# Lecture notes: a nanobody against a putative transcriptional regulator

The target is a putative transcriptional regulator from Salmonella enterica, and the sequence shown may be only one domain of it. The binder is a nanobody of 120 residues, which meets targets mainly through three loops: CDR1, CDR2 and CDR3. Every structure and outcome in these notes is a computer model's prediction; none has been measured in an experiment.

Target: MSEGFRNELEALAAPSREHRRLEAGVMKALLVQLCDGHYLSVAVMEILLGRKAQSIRQNYLKPMVDSKQLKLAFPNKPNSPKQGYTLS

Starting binder: EVQLVESGGGLVQPGGSLRLSCAASGFTFLAYSMAWFRQAPGKEREFVAESPLAPLTKYGASVVGRFTMSRDDSKNTVYLQMNSLRAEDTAVYYCAARRARELRGSPYYWGQGTLVTVSS

Modelled complex:
Amino acid sequence: MSEGFRNELEALAAPSREHRRLEAGVMKALLVQLCDGHYLSVAVMEILLGRKAQSIRQNYLKPMVDSKQLKLAFPNKPNSPKQGYTLS
Amino acid sequence: EVQLVESGGGLVQPGGSLRLSCAASGFTFLAYSMAWFRQAPGKEREFVAESPLAPLTKYGASVVGRFTMSRDDSKNTVYLQMNSLRAEDTAVYYCAARRARELRGSPYYWGQGTLVTVSS
């Protein structure tokens, strides 16, 4: 991951780290934008968003995969430690 | 294909208000930064506002405090609420969109524009 790309993702996710609460629609938009054009693991999202991985997975990633807004790198291995999420 | 269709332009008196709309289609709306620009006769296109996501908005210095941009992500629509209008706000207003992840590197897609005239 290039320095410029990492800095872009960190800047994009800053509102989630800077505010205890964001509206669910804003969090969904952030996740769409973070996952656009590449796969991200929930571990990376935890760092970028400043939120617990379990919370991100339960409240956003699972519903967004179920509604096909996001897709899995390994759909046949949902608990893979290498699992990643992307915008289709 | 990407389409941006502005509406709501018209004639308004100084001190008045007007609300512009831009309906977007042909792309994943949540992945795009939405923007407003304007161009007065004989002038270069001027930045008005940009919002990569709903609570984050940057405004041009000439409009800050008077204009408010908002997004309705459920309708793929952005709005520009223009208050305290002045003669210098007379321009064609353009809706624009670019991928939010690559703000600095992505070219804008442009709407056709809607004319706002502020005159007595």

The target site is mostly helical. F5, L9, A11, L12, P15, V26, A29, L30 and V32 give it a greasy character, while E8, K28 and Q33 add charge and polarity. The loop residues D36, G37, H38 and Q69 lie at the site too, as does L87 from a strand. Each variant below starts from the incumbent, the best design so far. The starting binder is the first incumbent, and the model cannot place it on the target with confidence, so its contacts are unknown. Before reading each outcome, try to guess it.

1. The first variant makes four swaps: L30I and A31M in CDR1, P52S in CDR2 and R99H in CDR3. What the old residues touch is unknown. The result is a predicted loss, and the starting binder remains the incumbent. The variant has no trustworthy pose either, so the contacts cannot explain the result or single out a swap.

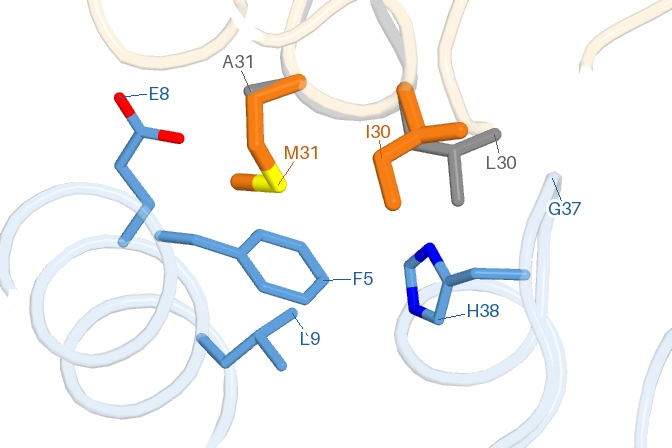
L30I and A31M near target residues F5, E8, L9, G37 and H38, with the old binder laid onto the new pose; old side chains are gray, new ones orange and target residues blue. The close-ups each come from a single predicted structure, whose polar contacts are dashed; the description keeps to bonds found in a majority of the models.

2. This variant combines P52L in CDR2 with R99Y, A100Q and R101L in CDR3. Again, the incumbent offers no reliable contacts for these positions. Computed binding goes down, and the swaps are dropped. With no dependable pose before or after, the cause stays open.

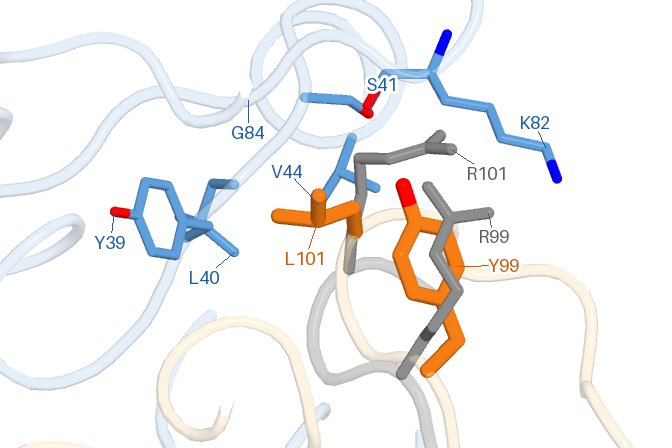
R101L and R99Y near target residues Y39, L40, S41, V44, K82 and G84, with the old binder laid onto the new pose.

3. Two CDR3 swaps come next, A100P and E102R, the second turning a negative charge positive. The old contacts are still unknown. The predicted effect is negative, so the incumbent stays. Neither pose is secure enough to say why.

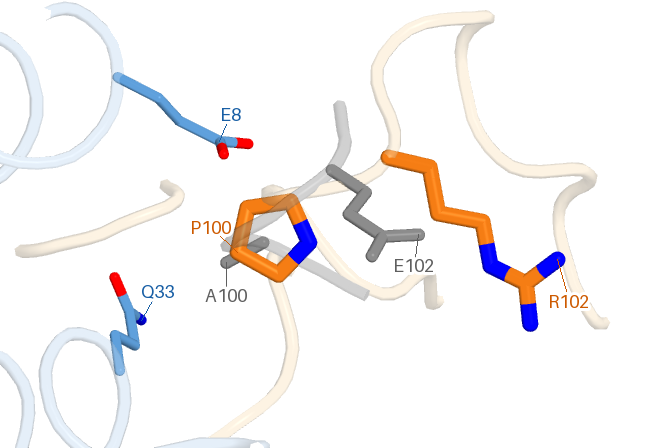
A100P and E102R near target residues E8 and Q33.

4. Here P55T in CDR2 joins R101L in CDR3, a swap already seen in the second variant among different companions. The old contacts are unknown. Predicted affinity rises, and this variant becomes the incumbent, now with a confident pose. T55 rests against V26, and L101 sits against E8, L9 and L12. A greasy L101 plausibly suits L9 and L12, but the two swaps arrive together and cannot be credited separately.

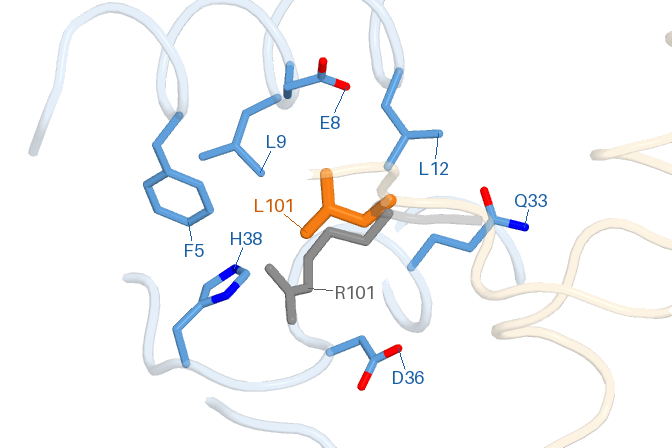
R101L near target residues F5, E8, L9, L12, Q33, D36 and H38.

5. The variant pairs P52L in CDR2 with A100M in CDR3. In the incumbent, both old residues meet the target's Q33: P52 through a backbone hydrogen bond, A100 through packing. The pair is predicted to weaken binding greatly, and is rejected. The confident pose disappears. Both swaps place a larger greasy side chain near polar Q33, which may contribute, though neither is tested alone.

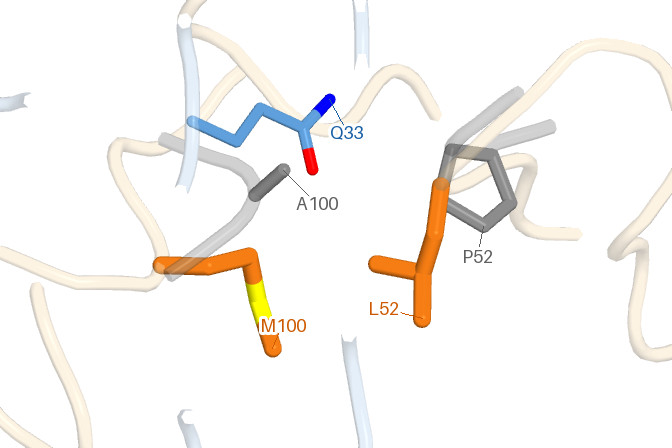
A100M and P52L near target residue Q33.

6. Now P52N in CDR2 accompanies L103R in CDR3. P52 has its backbone hydrogen bond to Q33, and L103 packs against F5 and E8. Computed binding is essentially unchanged, and the incumbent is kept. N52 still hydrogen-bonds to Q33; R103 keeps F5 and reaches E8 through a backbone hydrogen bond. Nearby, A54 gains contact with L30 as L53 loses it. The similar result probably reflects this exchange of like for like.

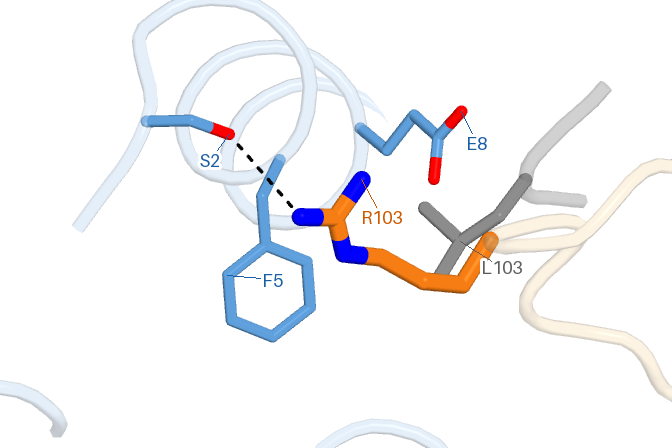
L103R near target residues S2, F5 and E8.

7. A single CDR3 swap, R99H, tests a charged contact. The side chain of R99 forms a salt bridge with the target's D36 and a hydrogen bond to that residue's backbone. There is a large predicted loss, and R99 stays. No confident pose remains. Histidine is smaller and usually carries little positive charge, so it is probably a poorer partner for negative D36.

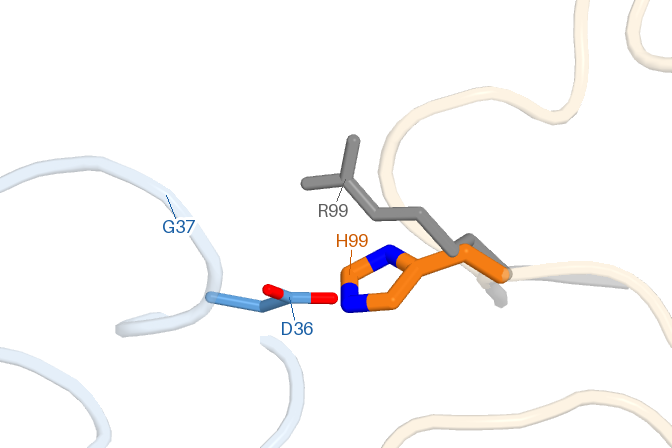
R99H near target residues D36 and G37, with the variant laid onto the earlier design's pose.

8. This variant swaps L30Q in CDR1 and L53Y in CDR2. L30 packs against A29 and V32 and makes a backbone hydrogen bond to Q33; L53 lies against A29 and L30. Predicted affinity falls steeply, and neither swap is carried forward. The pose is no longer confident. Polar Q30 may suit the greasy surroundings poorly, but the share owed to Y53 is unknown.

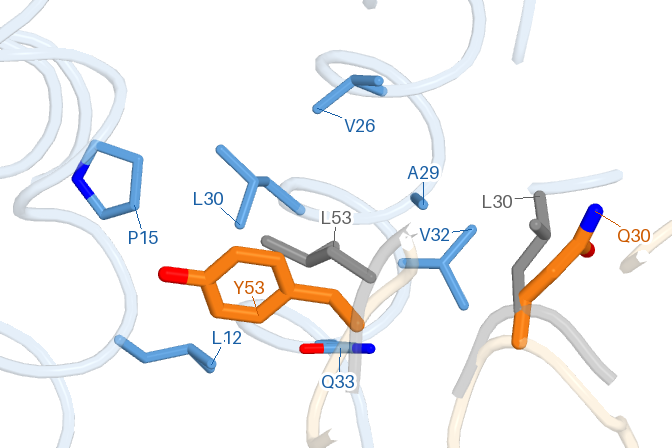
L53Y and L30Q near target residues L12, P15, V26, A29, L30, V32 and Q33.

9. L103Y is tried alone in CDR3, where L103 packs against F5 and E8. The predicted effect is close to nil, so the incumbent stands. Y103 keeps F5 but loses E8. An aromatic ring can still offer F5 a greasy surface, which may be why little changes.

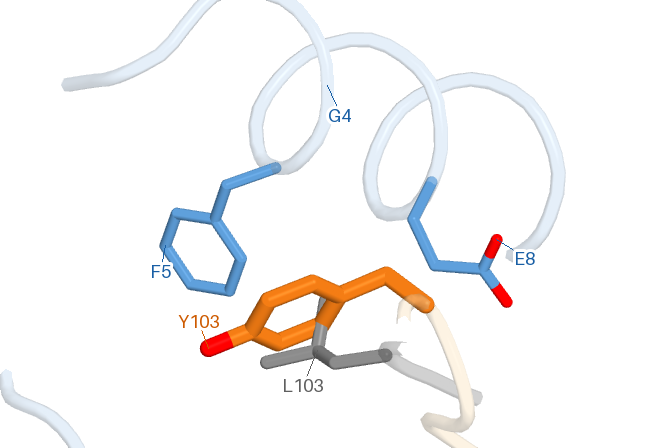
L103Y near target residues G4, F5 and E8.

10. Four swaps arrive together: T28I in CDR1, L53T in CDR2, and R99Y and L103Y in CDR3. T28 touches L87, L53 packs against A29 and L30, R99 holds D36 by salt bridge and hydrogen bond, and L103 meets F5 and E8. Computed binding goes down sharply, and the whole set is discarded. No reliable pose survives. Losing the positive charge opposite D36 is a likely contributor, while L103Y alone made little difference; the other two swaps remain unresolved.

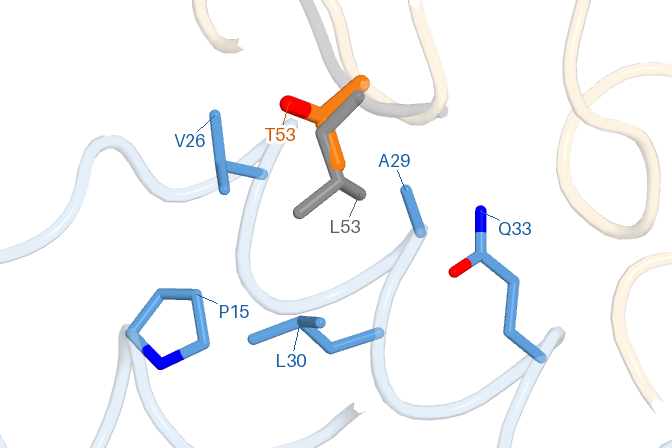
L53T near target residues P15, V26, A29, L30 and Q33, with the variant laid onto the earlier design's pose.

11. The variant joins L30F in CDR1 to L103A in CDR3. L30 packs against A29 and V32, with its backbone hydrogen bond to Q33, and L103 covers F5 and E8. The pair is predicted to weaken binding by a wide margin, and the incumbent survives. The model loses its confident pose. F30 is bulkier and A103 much smaller than the leucines they replace, so either fit could suffer; the data do not separate them.

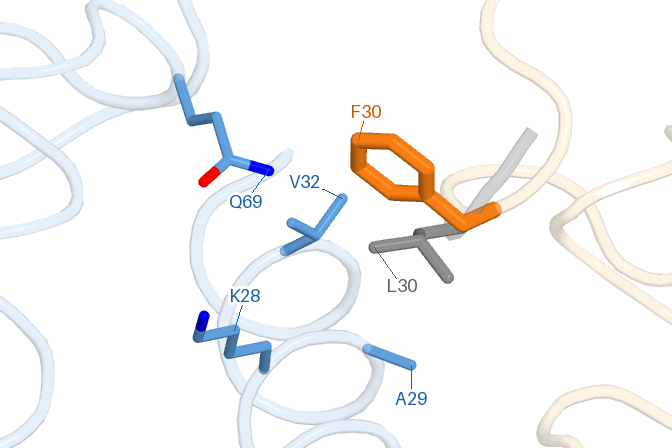
L30F near target residues K28, A29, V32 and Q69.

12. R99 is tested alone again, this time as R99E. The old side chain pairs with D36 through a salt bridge and a hydrogen bond to its backbone. The predicted effect is strongly negative, and the swap is refused. No confident pose is left. E99 would bring a negative charge towards negative D36, so repulsion is the likely reason.

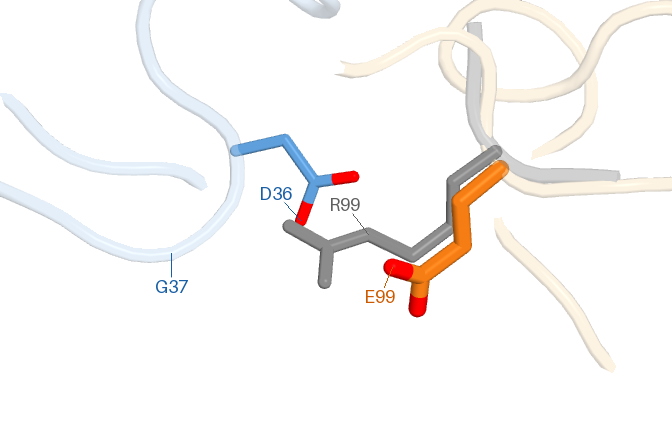
R99E near target residues D36 and G37, with the variant laid onto the earlier design's pose.

13. P52R is a lone CDR2 swap. P52 contributes only its backbone hydrogen bond to Q33. There is a large predicted gain, and R52 enters the incumbent. The backbone bond remains, while the new side chain hydrogen-bonds to Q33 and to the backbone of L12 and packs against both residues. A long, polar side chain probably helps by adding these contacts, and here the credit belongs to one swap.

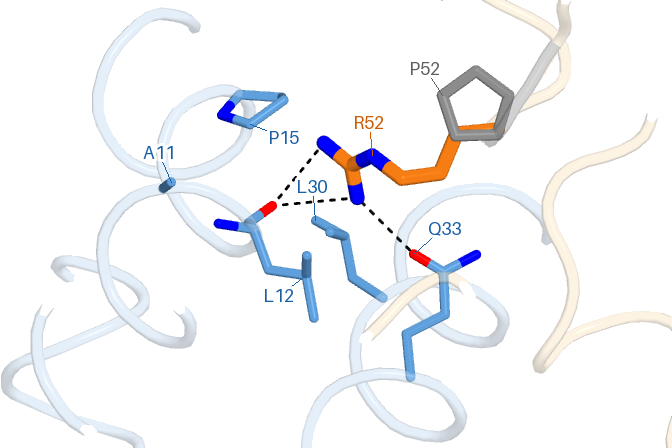
P52R near target residues A11, L12, P15, L30 and Q33.

14. L101R, alone in CDR3, restores the residue found in the starting binder. L101 packs against E8, L9 and L12. Computed binding barely moves, and L101 is retained. R101 packs against L12, D36 and H38 and hydrogen-bonds to the backbone of D36. Meanwhile R99 loses its own hydrogen bond to that backbone, and L103 loses F5. The gains and losses seem to offset each other.

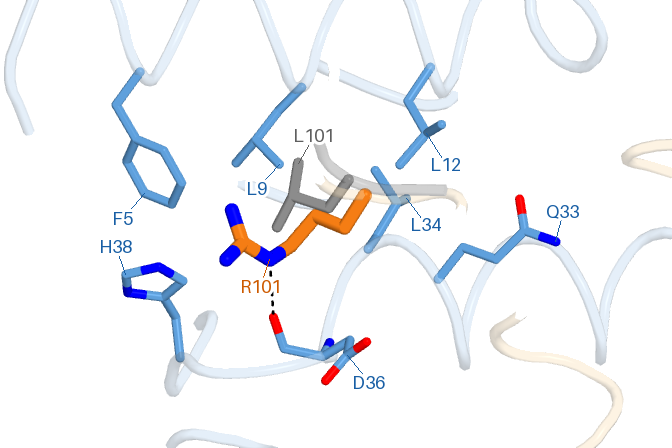
L101R near target residues F5, L9, L12, Q33, L34, D36 and H38.

15. This variant carries L30V in CDR1 and L53E in CDR2. L30 now packs against K28, A29 and V32 and keeps its backbone hydrogen bond to Q33; L53 lies against P15, V26 and A29. Predicted affinity falls heavily, and both leucines stay. The confident pose is gone. A charged E53 is likely to be unwelcome among those greasy residues, though the smaller V30 may also matter.

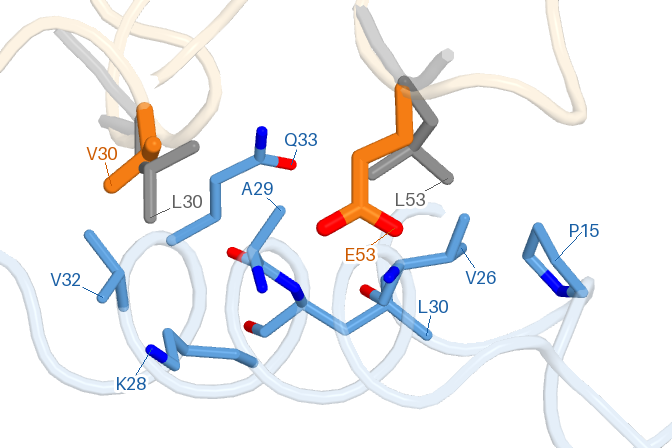
L53E and L30V near target residues P15, V26, K28, A29, L30, V32 and Q33, with the variant laid onto the earlier design's pose.

16. Four swaps are combined: L53I and T57I in CDR2, L101R and E102F in CDR3. L53 packs against P15, V26 and A29; L101 against E8, L9 and L12; E102 makes a backbone hydrogen bond to E8; T57 has no steady contact. The set is predicted to strengthen binding, and becomes the incumbent. I53 packs against P15 and L30. R101 forms a salt bridge with E8 and packs against F5, L9, D36 and H38. L103 trades F5 for L12, R99 loses its hydrogen bond to D36's backbone, and neither I57 nor F102 has a steady contact. Opposite charges plausibly favor R101 beside E8, but L101R alone was neutral, so the gain cannot be assigned to any one swap.

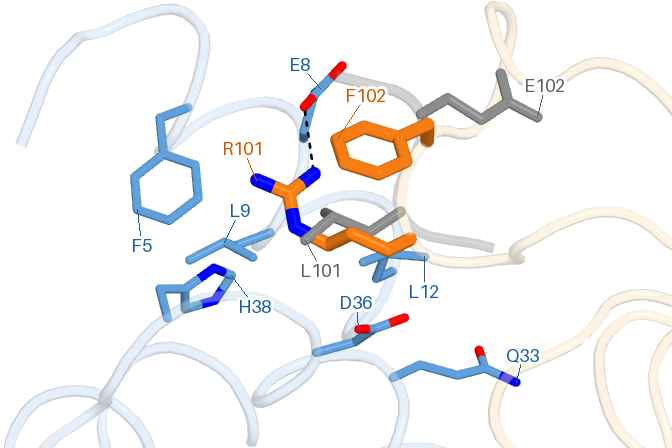
L101R and E102F near target residues F5, E8, L9, L12, Q33, D36 and H38.

17. I53P changes one CDR2 residue, which packs against P15 and L30. The result is a severe predicted loss, and I53 remains. P53 makes only fleeting contact with A29 and Q33. Its neighbor R52 loses its packing on L12, its hydrogen bond to L12's backbone and its own backbone bond to Q33. Proline offers a smaller greasy surface than isoleucine, which may explain part of the loss.

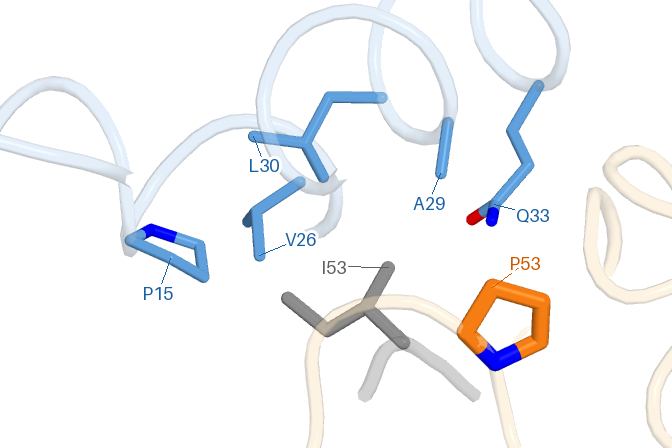
I53P near target residues P15, V26, A29, L30 and Q33.

The best design overall is the sixteenth variant, predicted to be far better than the starting binder and modelled with a confident interface. Its sequence differs from the start by P52R, L53I, P55T, T57I and E102F; position 101 is arginine once more.

Final binder: EVQLVESGGGLVQPGGSLRLSCAASGFTFLAYSMAWFRQAPGKEREFVAESRIATLIKYGASVVGRFTMSRDDSKNTVYLQMNSLRAEDTAVYYCAARRARFLRGSPYYWGQGTLVTVSS

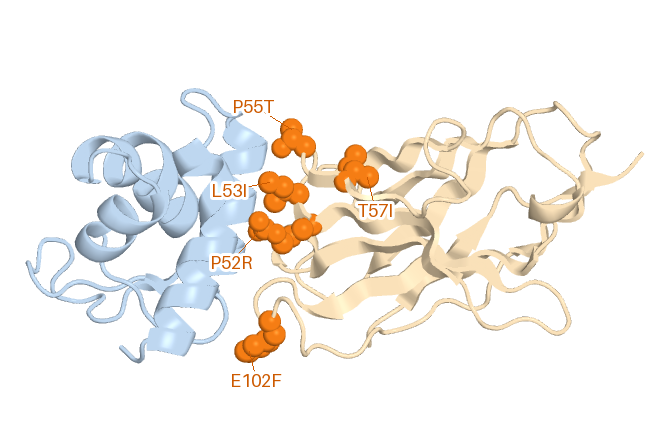
The whole final complex, with the target in pale blue, the binder in pale orange and the side chains that differ from the start as orange spheres.

What does this target want from a binder? The predictions favor a positive charge at R99, facing D36: both H99 and E99 fail when tested alone. At position 52 they favor a long, polar side chain that can reach L12 and Q33. R52 has the clearest support, because its large gain comes from a single swap.

Position 53 appears to want a greasy, branched side chain such as leucine or isoleucine against the helices. Proline fails there alone; tyrosine, threonine and glutamate fail only in company, so their evidence is weaker. L30 is also best left in place, since isoleucine, glutamine, phenylalanine and valine all appear in losing variants, though always with other swaps. The same caution applies to A100, which sits by Q33 and whose replacements, all larger, were never tested alone.

Other positions look more forgiving. Position 101 accepts leucine or arginine, the latter able to pair with E8. Position 103 tolerates tyrosine alone and arginine alongside P52N, while alanine appears only in a losing pair. The benefits of T55, I57 and F102 remain unproven individually. Above all, the predictions advise against removing the positive charge facing D36, and against disturbing the greasy CDR2 contact beside R52.